User: A methionine sits in a target loop, just ahead of an aspartate, a phenylalanine and another aspartate. The target is a bacterial aminoacyl-tRNA deacylase, and I have a 90-residue minibinder for it.

Target: MVKDIFSILADLSIQYQRINHVPVYTSEQARALVPKTDAASAKNLFLKDKKGKNHYLLVFDDLKMVDFDRLSGQVGSTRLSLASPRRLDAFLGVDPGAVSLLALVNDPDQKVQLLMDLDLWNEEFLQVHPLVNSATLVVAMEDIKRFLQAVGHKVSLVEIT

Starting binder: SSSSSSSSESSKLVLEFLEKLKEYSYNFYPDDDSENYYVDEEQLEELVKLGKNFTEEQWKYVVKNTAPFEEQLLMITYKRVMRRREEENQ

Structure prediction before any mutation:
């Protein structure tokens, strides 16, 4: 059975602020419903290479636009593209609107490679969805690093311009 | 008088772009067995025409108001708009 994400955070002694809201689908909707905070906002893209042999979760500043050709050059992959909702469900067990790095809890075999925007990695706090898009958690980046270590995922830092 | 019509026209173009980007992006999820996603050239040209003269501020507004599934078509459109601007300036 899928473990409750809040139980996992509690087991790791990870503190967070929780903000409940109506479902959000864009950065503007989220920013309108989440109280102003110094925590960075992110977008999450589930990607695959050309043949669909490798999968990636890209977490990047939500005001940036991603050049997929430049990204594939950085990671040394063939052409990257969005993976289907079917692949997203199979690998991370979440709906498209609720993707976040916390979904890596559903990838115990590390089949998905985490790509992290360097600018986000250097922030103090990050906003993340707790596997639903009707809530936002504010979590310290140090605790995000502890979470990633606990679930066994390594981080590849990328530059998004 | 009321001479804010150019601002209103610009706002209309951005909203139309976002509406069509959302509509056209439904066709962009690649098949699990396919190497390629499909780009409908008529739809892409429609988006390029709408975004032809967007300012950096308008592109930032677009980015704020796109969902993840729209990001690939958005970048393809943006690159074509910028490439054509560069060609027109030569």
């Amino acid at each position: 059975m899928v473990k409750d994400i809040f139980s996992i955070l509690a087991d790791l002694s990870i503190q967070y602020q929780r903000i409940n809201h109506v479902p959000v689908y864009t950065s503007e909707q989220a920013r309108a419903l989440v109280p102003k905070t110094d925590a960075a906002s992110a977008k999450n893209l589930f990607l695959k290479d050309k043949k669909g042999k490798n999968h990636y979760l890209l977490v990047f500043d939500d005001l940036k636009m991603v050049d997929f050709d430049r990204l594939s050059g950085q990671v040394g992959s063939t052409r990257l593209s969005l993976a289907s909702p079917r692949r997203l469900d199979a690998f991370l067990g979440v709906d498209p609107g609720a993707v976040s790095l916390l979904a890596l809890v559903n990838d115990p075999d590390q089949k998905v490679q985490l790509l992290m925007d360097l600018d986000l990695w250097n922030e103090e706090f990050l906003q993340v969805h707790p596997l639903v898009n009707s809530a936002t958690l504010v979590v310290a980046m140090e605790d995000i690093k502890r979470f990633l270590q606990a679930v066994g995922h390594k981080v590849s830092l990328v530059e998004i311009t | 008088s009321s001479s804010s019509s150019s601002s209103s026209e610009s706002s209309k173009l951005v909203l139309e772009f976002l509406e069509k980007l959302k509509e056209y992006s439904y066709n962009f999820y690649p098949d699990d067995d396919s190497e390629n996603y499909y780009v409908d050239e008529e739809q892409l040209e429609e988006l390029v025409k709408l975004g032809k003269n967007f300012t950096e501020e308008q592109w930032k507004y677009v980015v704020k108001n796109t969902a993840p599934f729209e990001e690939q078509l958005l970048m393809i459109t943006y690159k074509r708009v910028m490439r054509r601007r560069e060609e027109e300036n030569q």

How do they meet?

Model: All structures here are computed, so every effect on binding is a prediction rather than a measurement. That methionine is the target's Met65. The binder's fourth helix lies against it and reaches the target's Lys43, Asp69 and Leu82. The third helix meets the target's Ser27, Glu28 and Leu63, while a binder loop approaches Arg79, Arg86 and Arg87. Each variant is compared with the incumbent, the best design so far.

User: Should D31S+S34A be avoided?

Model: Yes, predicted binding drops. Both edits lie in the binder's loop. Position 31 has no steady target contact before or after. Ser34 only grazes the target's Lys48 and Lys50, whereas Ala34 makes a backbone hydrogen bond to Lys48. These contacts don't explain the decline, and neither edit can be singled out.

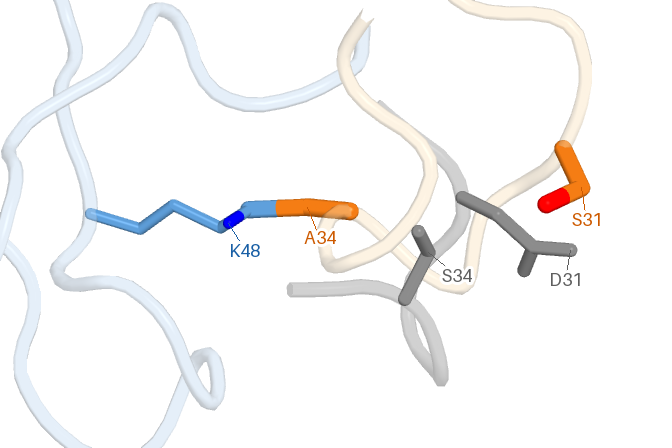
D31S+S34A near the target's Lys48, with the old binder laid onto the new pose, old side chains in gray, new ones in orange and target residues in blue. Throughout, dashed lines are the polar contacts of just the one model drawn; the text goes by what most predictions agree on, which may be fewer bonds.

User: Briefly: M75R and binding?

Model: It severely impairs predicted binding. The binder's Met75, in the fourth helix, rests against the target's Met65, Val66 and Asp67. With arginine, no reliable bound arrangement emerges. Despite the nearby aspartates, this spot probably suits a nonpolar side chain, since a charge is costly to shield from water.

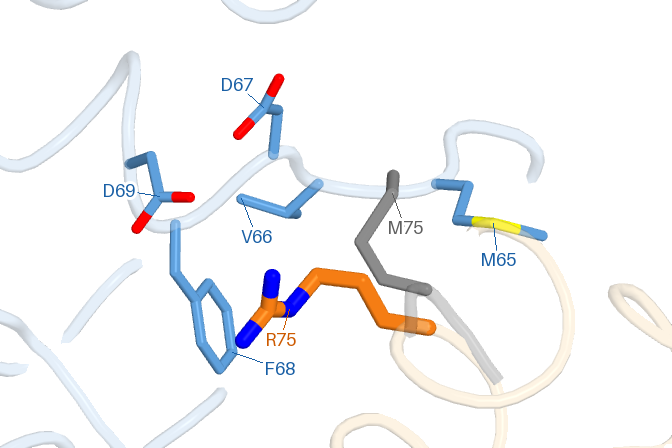
M75R beside the target's Met65 through Asp69.

User: Is binding to the target worse or better with D32E?

Model: Worse, in the model. The binder's loop residue Asp32 hydrogen-bonds to the target's Ser84, forms a salt bridge with Arg86 and makes a backbone hydrogen bond to Arg87. Glutamate keeps the Ser84 bond but merely leans on Arg86, pairing with Arg87 instead. The binder's Glu35 also leaves the target's Lys50. The extra carbon may unsettle the loop even though the charge is unchanged.

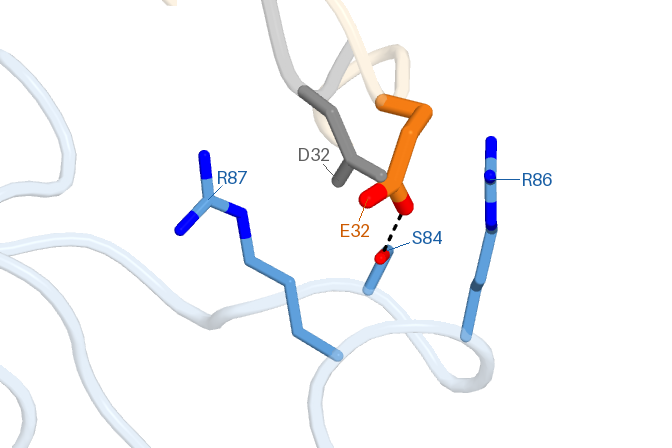
D32E with the target's Ser84, Arg86 and Arg87.

User: Should Y37R+L74V be avoided?

Model: Yes, binding is expected to fall. In the binder's loop, Tyr37 brushes the target's Arg79 and Ser81. Arg37 gains a hydrogen bond to the target's Leu82 backbone, but neighboring Asn36 loses its bond to Arg79. In the fourth helix, Leu74 touches the target's Met65, which the shorter valine no longer steadily reaches. Lost nonpolar packing is a plausible cause, though the edits aren't separated.

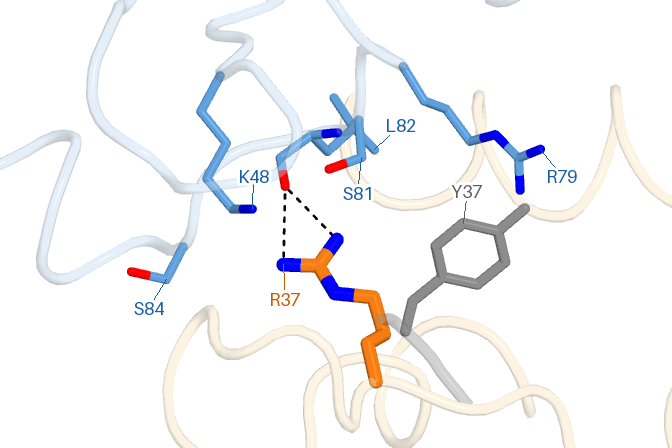
Y37R, from Y37R+L74V, near the target's Arg79, Ser81 and Leu82.

User: Briefly: T66R+K79Y and binding?

Model: The prediction is a large loss. The binder's Thr66, just past the third helix, hydrogen-bonds to the target's Lys43, and its Lys79, in the fourth helix, forms salt bridges with the target's Asp67 and Asp69. The variant has no dependable pose. Arginine could repel Lys43, and tyrosine cannot replace the salt bridges, so either edit might be responsible.

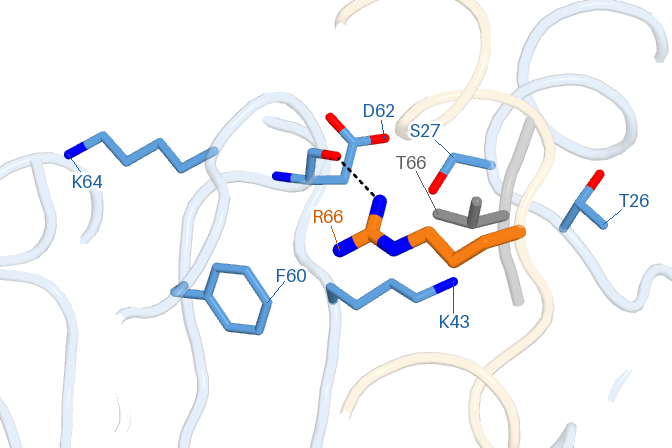
T66R, from T66R+K79Y, near the target's Thr26, Ser27 and Lys43.

User: Is binding worse or better with K79R?

Model: Worse, as computed. Arginine keeps both salt bridges but loses the lysine's packing against the target's Asp67. In the binder's loop, Glu35 and Asn36 also let go of the target's Lys50 and Arg79. Positive charge alone seems insufficient here, and the slimmer lysine may fit better.

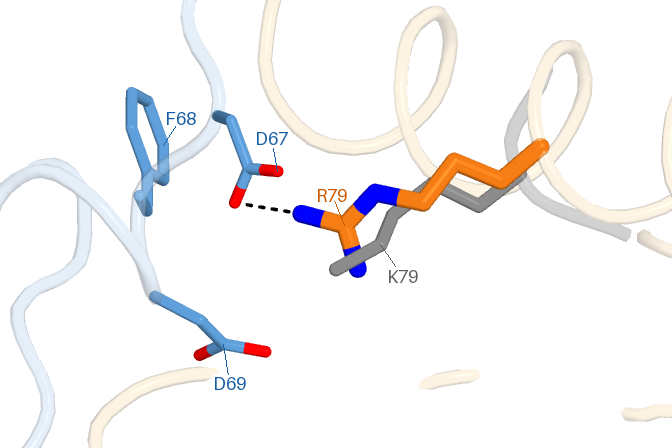
K79R facing the target's Asp67, Phe68 and Asp69.

User: Should N36E be avoided?

Model: Not necessarily; it's roughly neutral in the prediction. The binder's Asn36 hydrogen-bonds to the target's Arg79, while glutamate forms salt bridges with Arg79 and Lys50 and also rests against Lys50. The charges match, but ion pairs on a flexible loop may barely repay the water they displace. The starting design remains the incumbent.

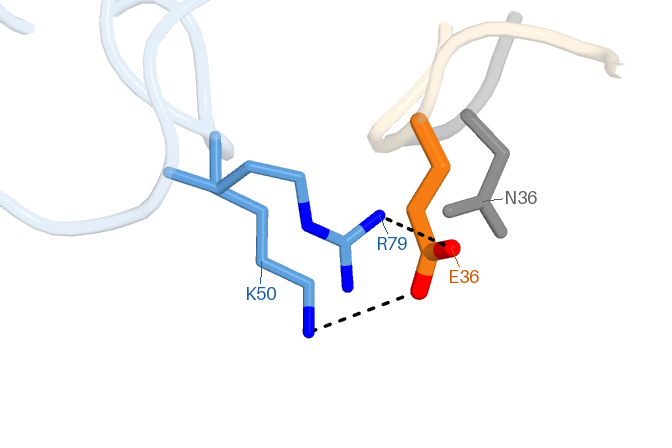
N36E with the target's Lys50 and Arg79.

User: Briefly: P30L+K79R and binding?

Model: The pair impairs modelled binding. The binder's loop position 30 makes no lasting target contact as proline or leucine. At binder position 79, arginine retains only the salt bridge to the target's Asp69, giving up Asp67. K79R is unfavorable alone, so it may account for the result, and P30L evidently doesn't rescue it.

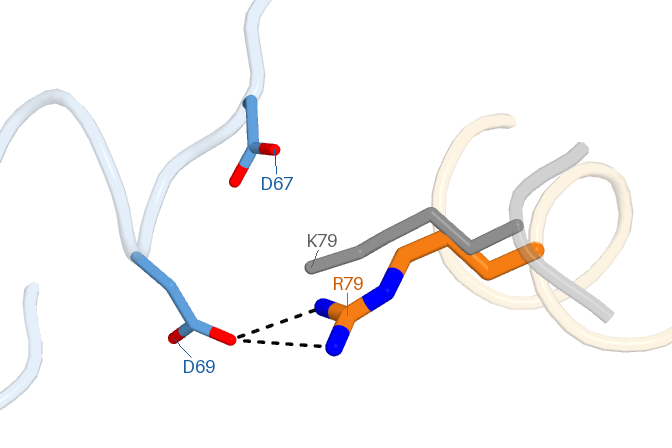
K79R, from P30L+K79R, beside the target's Asp67 and Asp69.

User: Is binding worse or better with K64Y+A67L?

Model: Much worse, by prediction. The binder's Lys64, in the third helix, makes backbone-to-backbone hydrogen bonds with the target's Ser27 and Glu28. Tyr64 loses them, keeping only the contact with the target's Leu63. In the following binder loop, Leu67 presses on the target's Tyr25 and Thr26, which alanine only skims. Added bulk at either position may push the backbones apart.

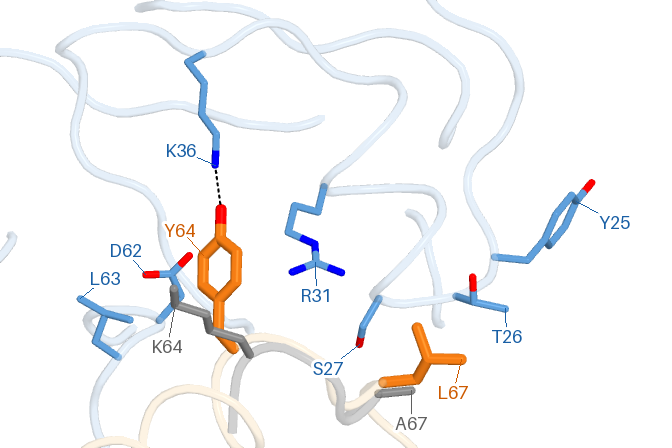
K64Y+A67L near the target's Tyr25, Thr26, Ser27 and Leu63.

User: Should P68A+E71Q be avoided?

Model: No, it boosts predicted binding, and this variant becomes the incumbent. Both edits are in the binder's fourth helix. Like the proline, Ala68 lightly touches the target's Asn44, Leu45 and Leu82, though it no longer reaches Tyr25. Gln71 still lies against the target's Leu45 and trades the salt bridge with Lys43 for packing. The binder's Asp32 loses its bonds to Ser84 and Arg86, and Glu35 leaves Lys50. A neutral amide may be easier to bury beside a leucine, but this pair alone can't assign the credit.

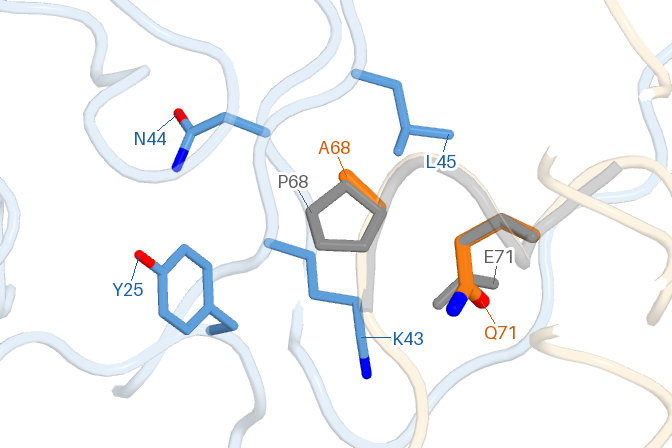
P68A+E71Q with the target's Tyr25, Lys43, Asn44 and Leu45.

User: Briefly: N36G+Q72P and binding?

Model: Computed binding weakens. Gly36 scarcely touches the target's Arg79, on which Asn36 rests in the incumbent. The binder's Gln72 fits against the target's Phe68, Ser81 and Leu82 and hydrogen-bonds to the Leu82 backbone. Proline loses that bond and Ser81, and may strain the fourth helix. The binder's Gln71 also leaves Lys43, although Tyr29 reaches the target's Pro85 and Asp32 regains Ser84 and Arg86. I suspect the proline, but glycine could contribute.

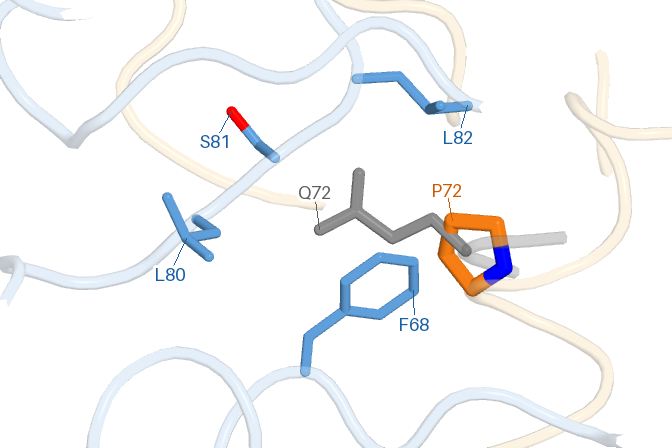
Q72P, from N36G+Q72P, beside the target's Phe68, Ser81 and Leu82.

User: Is binding worse or better with Y78R?

Model: Far worse, in the model. Tyrosine and arginine at this fourth-helix position both contact the target's Met65, and the binder's Asp32 even recovers its bonds to Ser84 and Arg86, so the contacts don't account for the drop. An aromatic ring is probably a better partner for methionine than a flexible, charged chain.

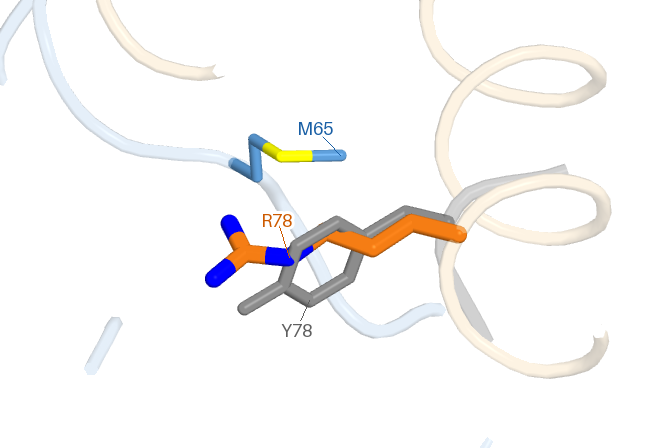
Y78R against the target's Met65.

User: Should Q71E be avoided?

Model: Yes, predicted binding falls. Glutamate restores the salt bridge with the target's Lys43 and stays against Leu45, while the binder's Asp32 again engages Ser84 and Arg86. Because Ala68 is retained, this reversal shows that glutamine itself helps. The salt bridge may not repay the cost of partly burying a carboxylate.

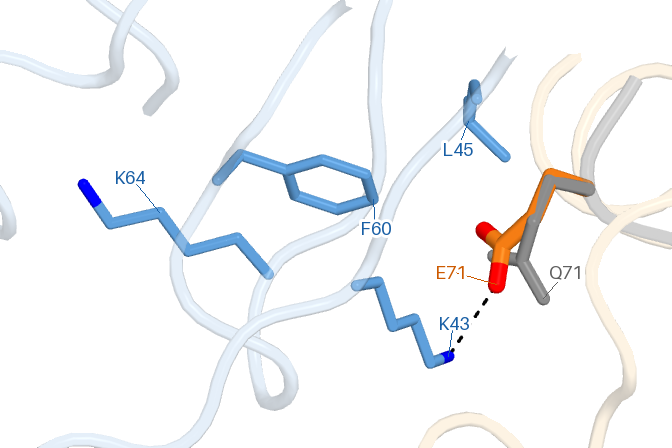
Q71E with the target's Lys43 and Leu45.

User: Briefly: Q72K and binding?

Model: It is expected to impair binding greatly. Lysine still touches the target's Phe68 but loses Ser81 and Leu82, and its hydrogen bond goes to the backbone of Leu80 instead of Leu82. Both replacements for the binder's Gln72 lose the Leu82 bond, suggesting that the amide's reach and neutrality suit this partly nonpolar spot.

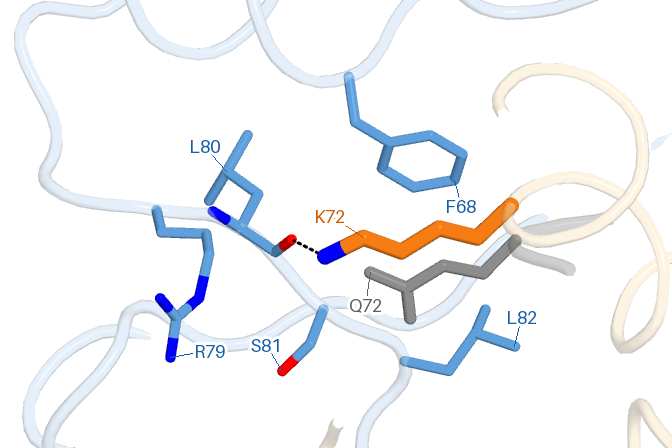
Q72K near the target's Phe68, Leu80, Ser81 and Leu82.

User: Is binding worse or better with M75F?

Model: Better, as modelled, making this the incumbent. Where methionine touches the target's Met65, Val66 and Asp67, the ring lies along Asp67, Phe68 and Asp69. The binder's Tyr29 gains contact with the target's Ser84 and Pro85, while Tyr37 leaves Ser81 and Lys79 loses its salt bridge with Asp67. A broad nonpolar face beside Phe68 plausibly outweighs those losses, which also fits arginine's poor showing here.

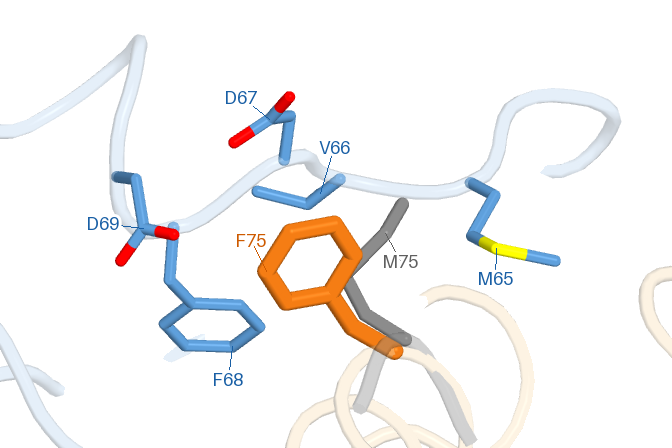
M75F alongside the target's Met65 through Asp69.

User: Should N36E+F75M be avoided?

Model: Yes, computed binding declines. The binder's Asn36 has no steady contact in the incumbent, and glutamate adds a salt bridge with the target's Arg79. Met75 returns to Met65, Val66 and Asp67, giving up Phe68 and Asp69, and the shifts at the binder's Tyr29, Tyr37 and Lys79 reverse. Since N36E is about neutral in the starting design, losing the ring is the likelier cause.

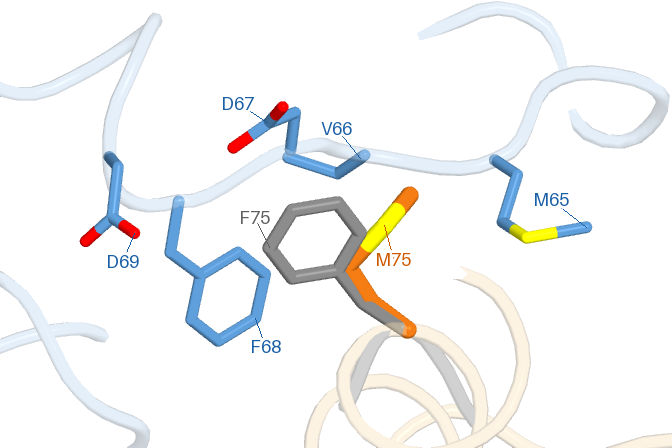
F75M, from N36E+F75M, alongside the target's Met65 through Asp69.

User: Which design is best overall, and what does this target want?

Model: The best carries P68A+E71Q+M75F. It is predicted to bind far better than the start, with a confidently modelled interface.

Final binder: SSSSSSSSESSKLVLEFLEKLKEYSYNFYPDDDSENYYVDEEQLEELVKLGKNFTEEQWKYVVKNTAAFEQQLLFITYKRVMRRREEENQ

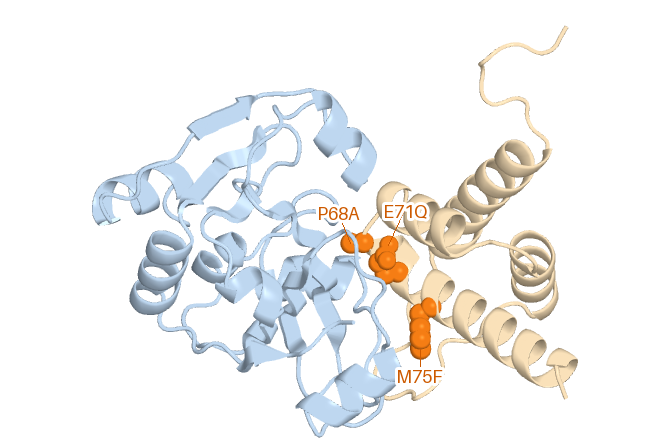
The final complex, with the target in pale blue, the binder in pale orange and side chains that differ from the start as orange spheres.

The predictions favor an interface carried by the binder's fourth helix. They prefer neutral Gln71 against the target's Lys43 and Leu45, Gln72 bonded to the target's Leu82 backbone, and aromatic Phe75 beside the target's Phe68. The binder's Tyr78 and probably Leu74 supply nonpolar cover for the target's Met65, and lysine suits binder position 79, opposite the target's Asp69. Ala68 comes along without separate evidence of benefit.

Nearby, they favor keeping the binder's Lys64 backbone paired with the target's Ser27 and Glu28, with Val63 against the target's Leu63 and Met65. The changes to avoid are glutamate at binder position 71, positive charges at 72, 75 and 78, and added bulk at 64 and 67 together. Extra salt bridges from the binder's loop bring no clear predicted gain, so close, uncharged packing along the fourth helix comes first.